Side-chain replacements in a minibinder against a thioredoxin-dependent peroxiredoxin

Target, a thioredoxin-dependent peroxiredoxin from Gemmatimonadota: MSSELPALGSRSPDFSAKASDGSTVSLTELLKNGSVALFFYPGDDTPGCNRQLSAVRDDLADFHAAGIQPFGVNPAGMESHAKYARKFDFNFPLLVDADRAIAAAFGALKDNGTGIQRSVLGIGRDGTICFAVRGAPPPAEVIAALEK

Starting binder, 71 residues: PSPEERERIREEAIAPYREEYEQLEALRDEVRALAKAAGDSEEGQRLQAIIALLSEQIRARMRAILALRRQ

The target site combines helical Asp58, Asp59 and Asp62 with a helical stretch carrying Ala140, Glu141, Ile143, Ala144 and Ala145, flanked by loop residues Pro138 and Glu147. The binder's first helix presents Arg28 and Arg32 to the aspartates, and its second presents Ser55, Arg59, Met62, Arg63, Leu66 and Arg69. All structures and binding effects described here are computed, not measured. Each round modifies the template, the best design so far, and replacements always refer to binder residues.

Round 1. Arg28 to Asn with Met62 to Asn amounts to a large predicted setback, and no reliable complex is modelled. Arg28 forms salt bridges with target Asp59 and Asp62, while Met62 packs against target Ala140, Glu141 and Ala144. Asparagine offers neither the charge nor the nonpolar surface, so either loss could matter.

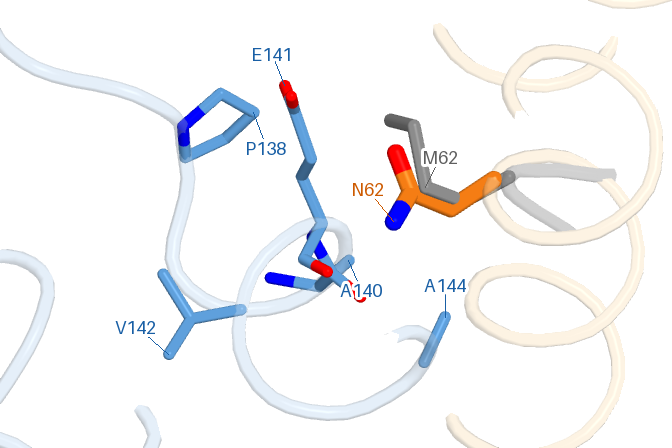
Met62 to Asn, overlaid on the template's pose near target Ala140, Glu141 and Ala144, with the old side chain gray, the new one orange and target residues blue. In every panel, a dashed line is a polar contact in that particular model; the text follows the consensus of the predictions, so the two can differ.

Round 2. With Arg32 to His and Leu66 to Arg in place, the binder is predicted to bind much more loosely, in no dependable orientation. Arg32 lies against target Asp58, hydrogen-bonds to its backbone and pairs with Asp59; Leu66 rests on target Glu141 and Ala145. The variant gives up both a reliable charge and a hydrophobic contact, whose effects cannot be separated.

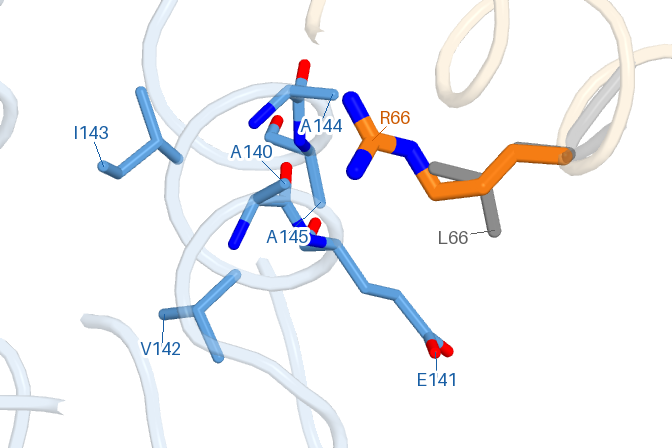
Leu66 to Arg, overlaid on the template's pose near target Glu141, Ala144 and Ala145.

Round 3. Met62 to Tyr stands below the template in predicted binding, and its placement is uncertain. Flexible methionine can follow the shallow surface around target Ala140 and Ala144, which a rigid aromatic ring probably fits less well.

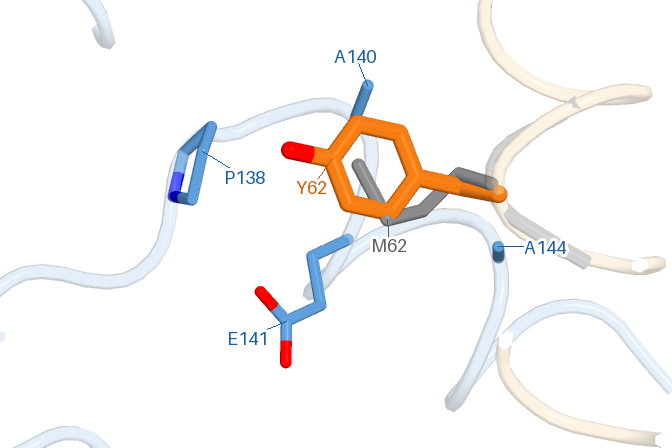
Met62 to Tyr beside target Ala140, Glu141 and Ala144.

Round 4. For Arg28 to His, the predicted binding outlook is strongly negative, with no settled pose. Histidine is shorter and mostly uncharged at neutral pH, so it probably cannot sustain the salt bridges to target Asp59 and Asp62.

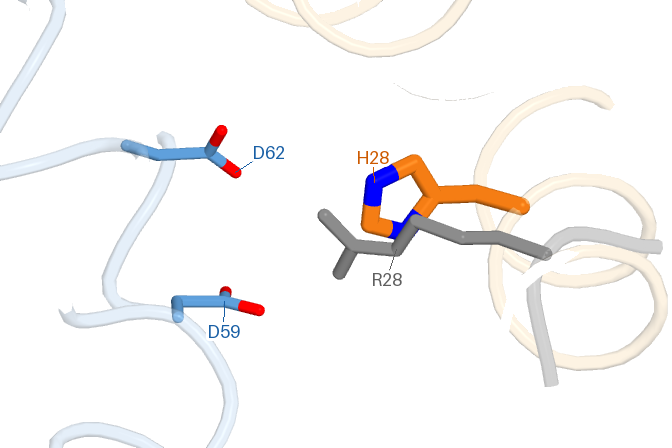
Arg28 to His beside target Asp59 and Asp62.

Round 5. Relative to the template, Arg59 to His with Leu66 to Trp is predicted to disfavor complex formation strongly. Arg59 pairs with target Asp62 and Glu147 and leans on Ile143, while Leu66 covers target Glu141 and Ala145. Either new ring might fit poorly, but no trustworthy structure shows which.

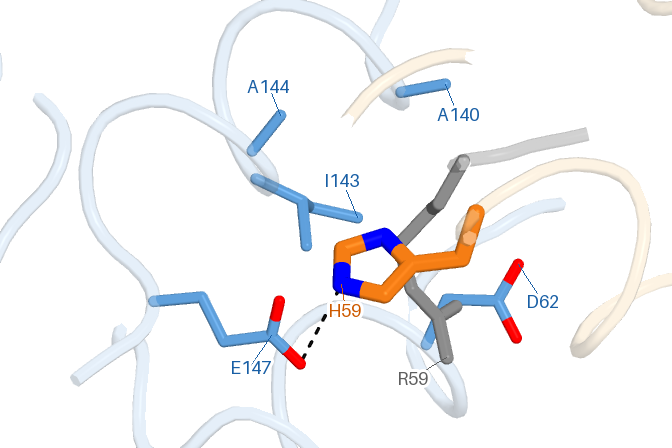
Arg59 to His beside target Asp62, Ile143 and Glu147.

Round 6. The binder bearing Arg59 to Trp falls far short of the template in predicted binding and lacks a credible pose. Tryptophan cannot keep the salt bridges, and its broad ring may be too bulky to compensate by packing against target Ile143.

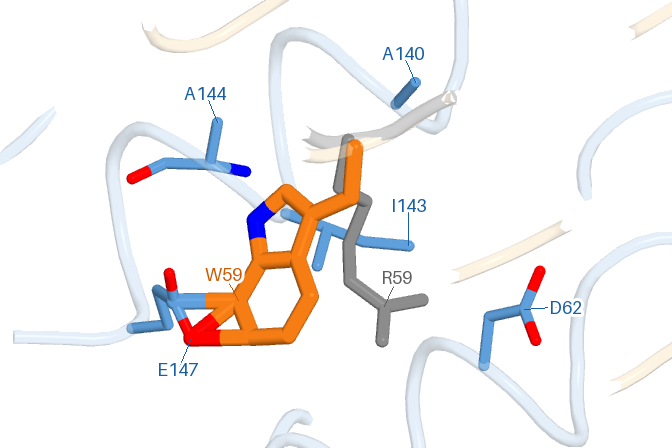
Arg59 to Trp beside target Asp62, Ile143 and Glu147.

Round 7. Arg28 to His with Arg63 to His is, in sum, a large predicted setback, leaving the complex unresolved. Arg63 normally pairs with target Glu147. Because His28 alone is already very damaging, the result says little about position 63.

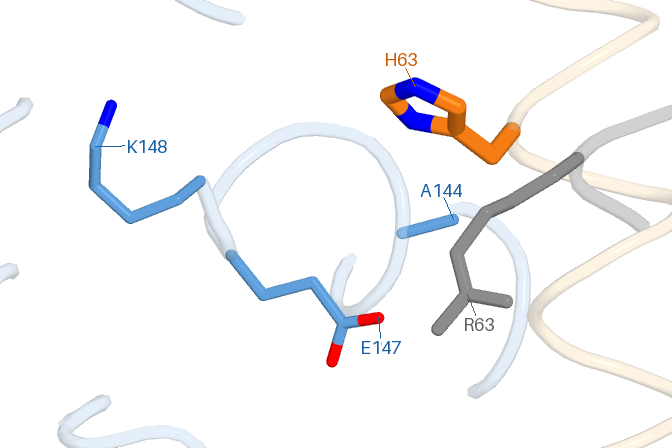
Arg63 to His beside target Ala144, Glu147 and Lys148.

Round 8. Once Arg63 to Gln is made, the binder is expected to hold the target far more loosely, with no clear docking position. Glutamine cannot form the salt bridge to target Glu147, and its polar amide apparently supplies nothing in exchange.

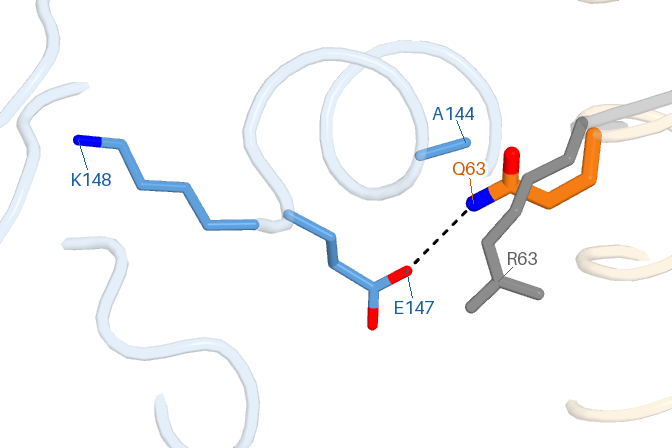
Arg63 to Gln beside target Ala144, Glu147 and Lys148.

Round 9. Arg28 to Asn, on its own, ranks far below the template in predicted binding and yields no reliable pose. Like histidine, it suggests that target Asp59 and Asp62 need a long, positively charged partner. This replacement alone could account for round 1.

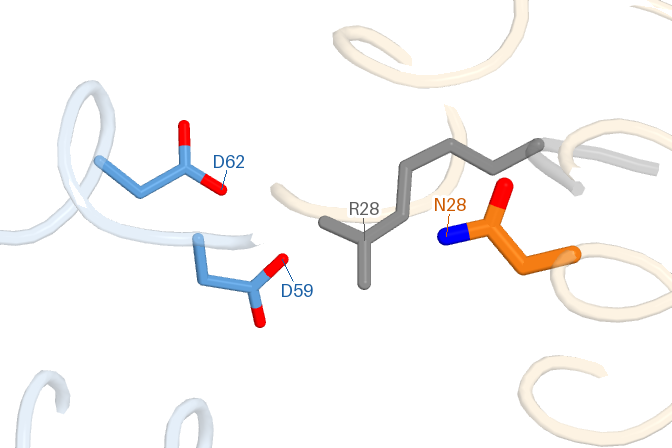
Arg28 to Asn beside target Asp59 and Asp62.

Round 10. The computed outlook for Arg28 to His with Ser55 to Thr is strongly negative, and the binder's placement is undetermined. Ser55 hydrogen-bonds to target Asp62. Threonine retains a hydroxyl, but any effect it has is masked by His28.

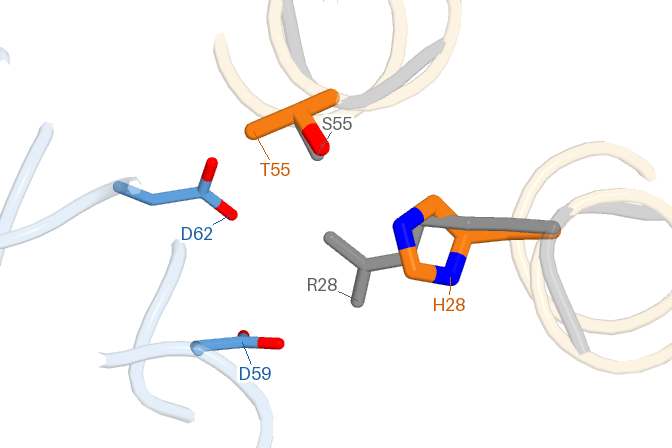
Arg28 to His and Ser55 to Thr, overlaid on the template's pose near target Asp59 and Asp62.

Round 11. Compared with the template, Leu66 to Phe seems in the prediction to hinder complex formation severely, leaving no convincing arrangement. Both side chains are hydrophobic, so the likely difficulty is shape: the larger, flat ring may not settle against target Glu141 and Ala145.

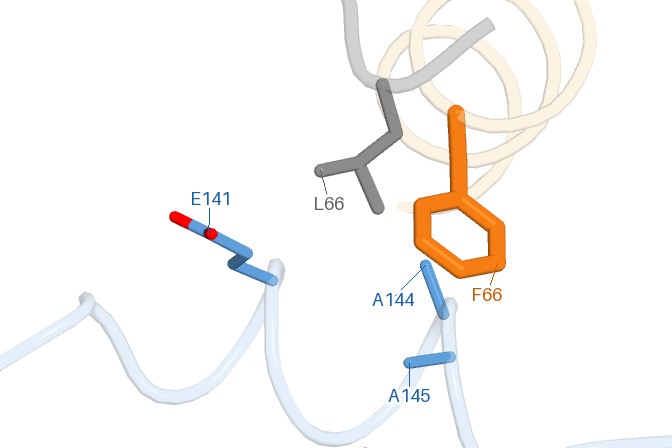
Leu66 to Phe beside target Glu141, Ala144 and Ala145.

Round 12. The binder carrying Arg59 to Gln is predicted to underperform the template by a wide margin, without a well-defined pose. Glutamine drops the charge that engages target Asp62 and Glu147 and probably offers too little nonpolar surface to Ile143 in return.

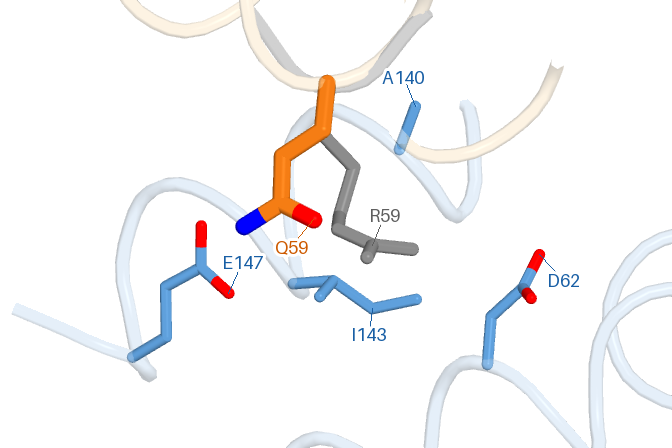
Arg59 to Gln, overlaid on the template's pose near target Asp62, Ile143 and Glu147.

Round 13. Met62 to Arg comes out as a large predicted setback, with no dependable complex. Although target Glu141 is close, the methionine also covers Ala140 and Ala144, where burying a charge is probably costly.

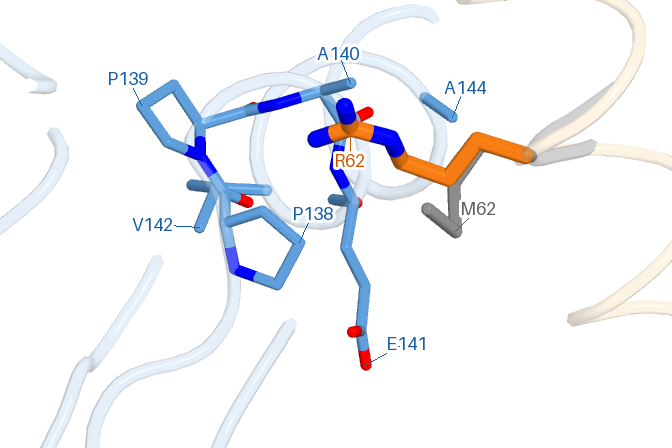
Met62 to Arg, overlaid on the template's pose near target Ala140, Glu141 and Ala144.

Round 14. With Tyr21 to Leu and Arg63 to Asn installed, the binder is predicted to bind much more weakly, and its orientation is uncertain. Tyr21, on the first helix, only grazes target Pro138 and Ala140. Exchanging the salt bridge to target Glu147 for an amide echoes round 8, although Leu21 may also contribute.

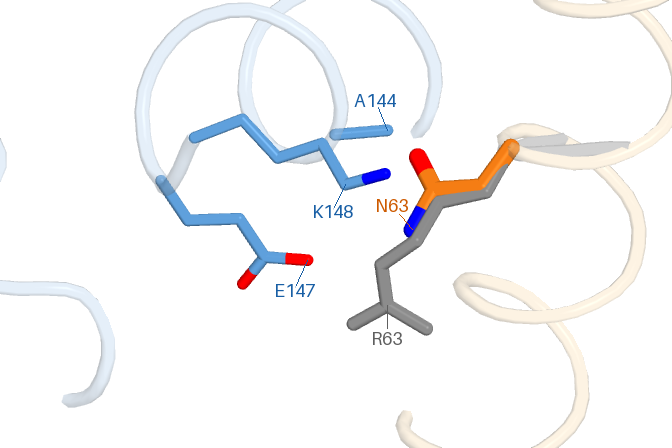
Arg63 to Asn, overlaid on the template's pose near target Ala144, Glu147 and Lys148.

Round 15. Arg28 to Lys with Gln45 to Arg stands above the template in predicted binding and becomes the new template. Lys28 preserves the salt bridges to target Asp59 and Asp62, consistent with a need for reach and charge. Position 45, on the second helix, makes no lasting target contact before or after. Elsewhere, binder Arg59 loses its salt bridge to target Asp62, and binder Glu25 approaches the like-charged target Asp59. These contacts do not explain the gain, and neither replacement can be credited alone.

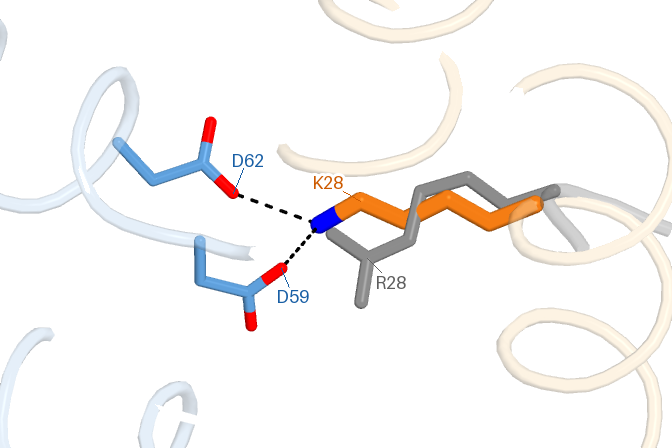
Arg28 to Lys beside target Asp59 and Asp62.

Round 16. For Glu7 to Gln, the predicted binding outlook is roughly neutral, and the template is kept. Neither side chain at this first-helix position steadily touches the target, which probably explains why the charge matters little.

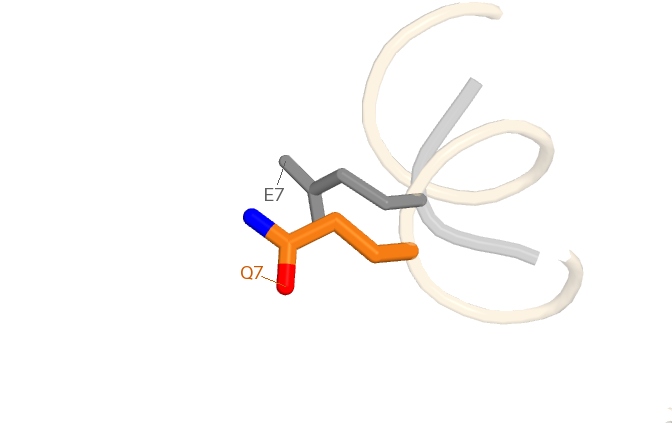
Glu7 to Gln, with no target residue near enough to be drawn.

Round 17. Relative to the template, Arg63 to Ile is predicted to leave complex formation about unchanged, and it is not carried forward. The salt bridge to target Glu147 gives way to packing on Ala144, while binder Arg59 shifts its packing from target Ile143 to Glu147. Nonpolar contact may repay the lost charge as glutamine could not, although glutamine was tried in the earlier template.

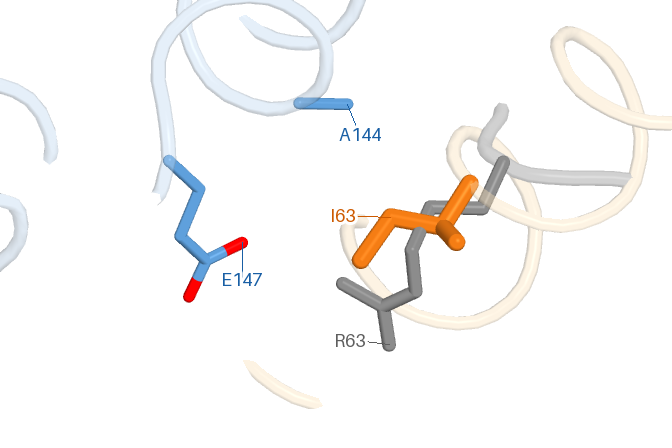
Arg63 to Ile beside target Ala144 and Glu147.

Round 18. The binder bearing Arg32 to Glu trails the template badly in predicted binding, and no reliable pose emerges. In this template, Arg32 rests on target Asp58 and forms salt bridges with both it and Asp59. Reversing the charge presumably turns attraction into repulsion.

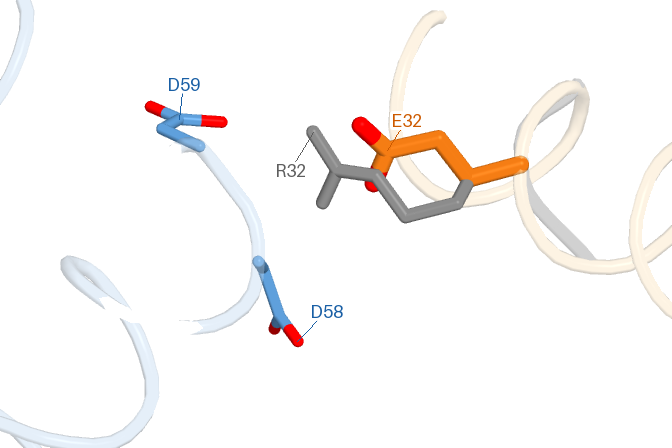
Arg32 to Glu, overlaid on the template's pose near target Asp58 and Asp59.

Round 19. Arg59 to Ile amounts to a large predicted improvement and is carried forward. The arginine packs on target Ile143 and pairs with Glu147; isoleucine gives up that salt bridge but packs across Ala140, Ile143 and Ala144. A compact aliphatic group plausibly fits this nonpolar patch better than bulky tryptophan or polar glutamine. Those were tried while Arg59 still reached target Asp62, however, so they may have had more to lose.

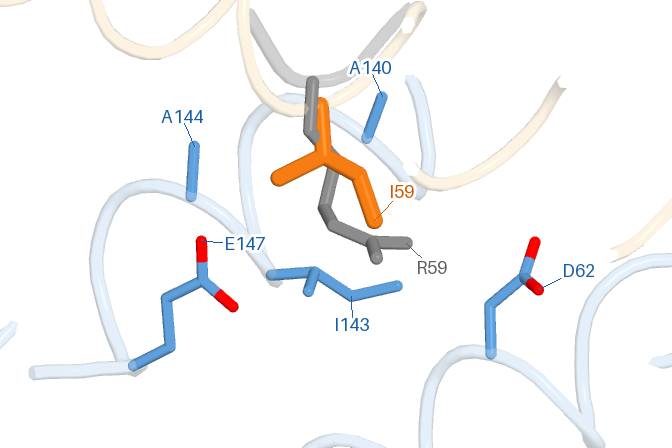
Arg59 to Ile beside target Ala140, Ile143, Ala144 and Glu147.

The best design combines Arg28 to Lys, Gln45 to Arg and Arg59 to Ile. Its interface is modelled with confidence, and its predicted binding is far better than that of the starting binder.

Final binder: PSPEERERIREEAIAPYREEYEQLEALKDEVRALAKAAGDSEEGRRLQAIIALLSEQIIARMRAILALRRQ

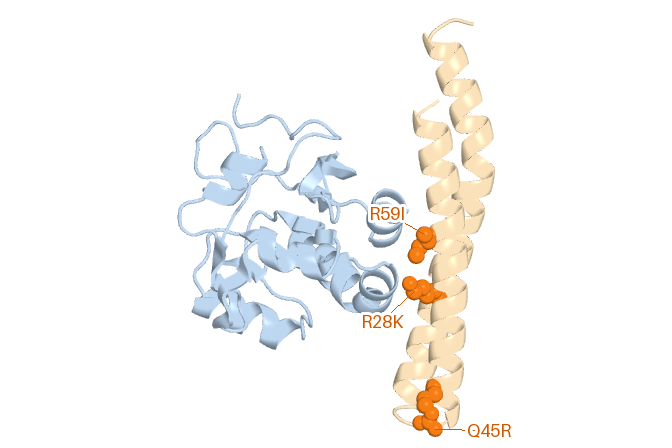
The final complex, with the target pale blue, the binder pale orange and side chains that differ from the start as orange spheres.

Against this target, the predictions favor positive charge facing the aspartates and aliphatic packing on the neighboring helix. Binder position 28 needs a long cationic side chain, lysine or arginine, for target Asp59 and Asp62, and Arg32 suits target Asp58 and Asp59. Binder Ile59, Met62 and Leu66 cover the surface formed by target Ala140, Glu141, Ile143, Ala144 and Ala145. Position 63 accepts either arginine, pairing with target Glu147, or isoleucine, resting on Ala144. Binder Ser55 and Arg69 add polar contacts to target Asp62 and Glu141, respectively, though neither is tested alone.

The predictions argue against short neutral residues at binder position 28, negative charge at 32, glutamine at 59 or 63, arginine at 62, and aromatic rings at 59, 62 or 66. Although the site is acidic, its nonpolar patch appears best served by moderately sized hydrophobic side chains, even at the cost of a salt bridge.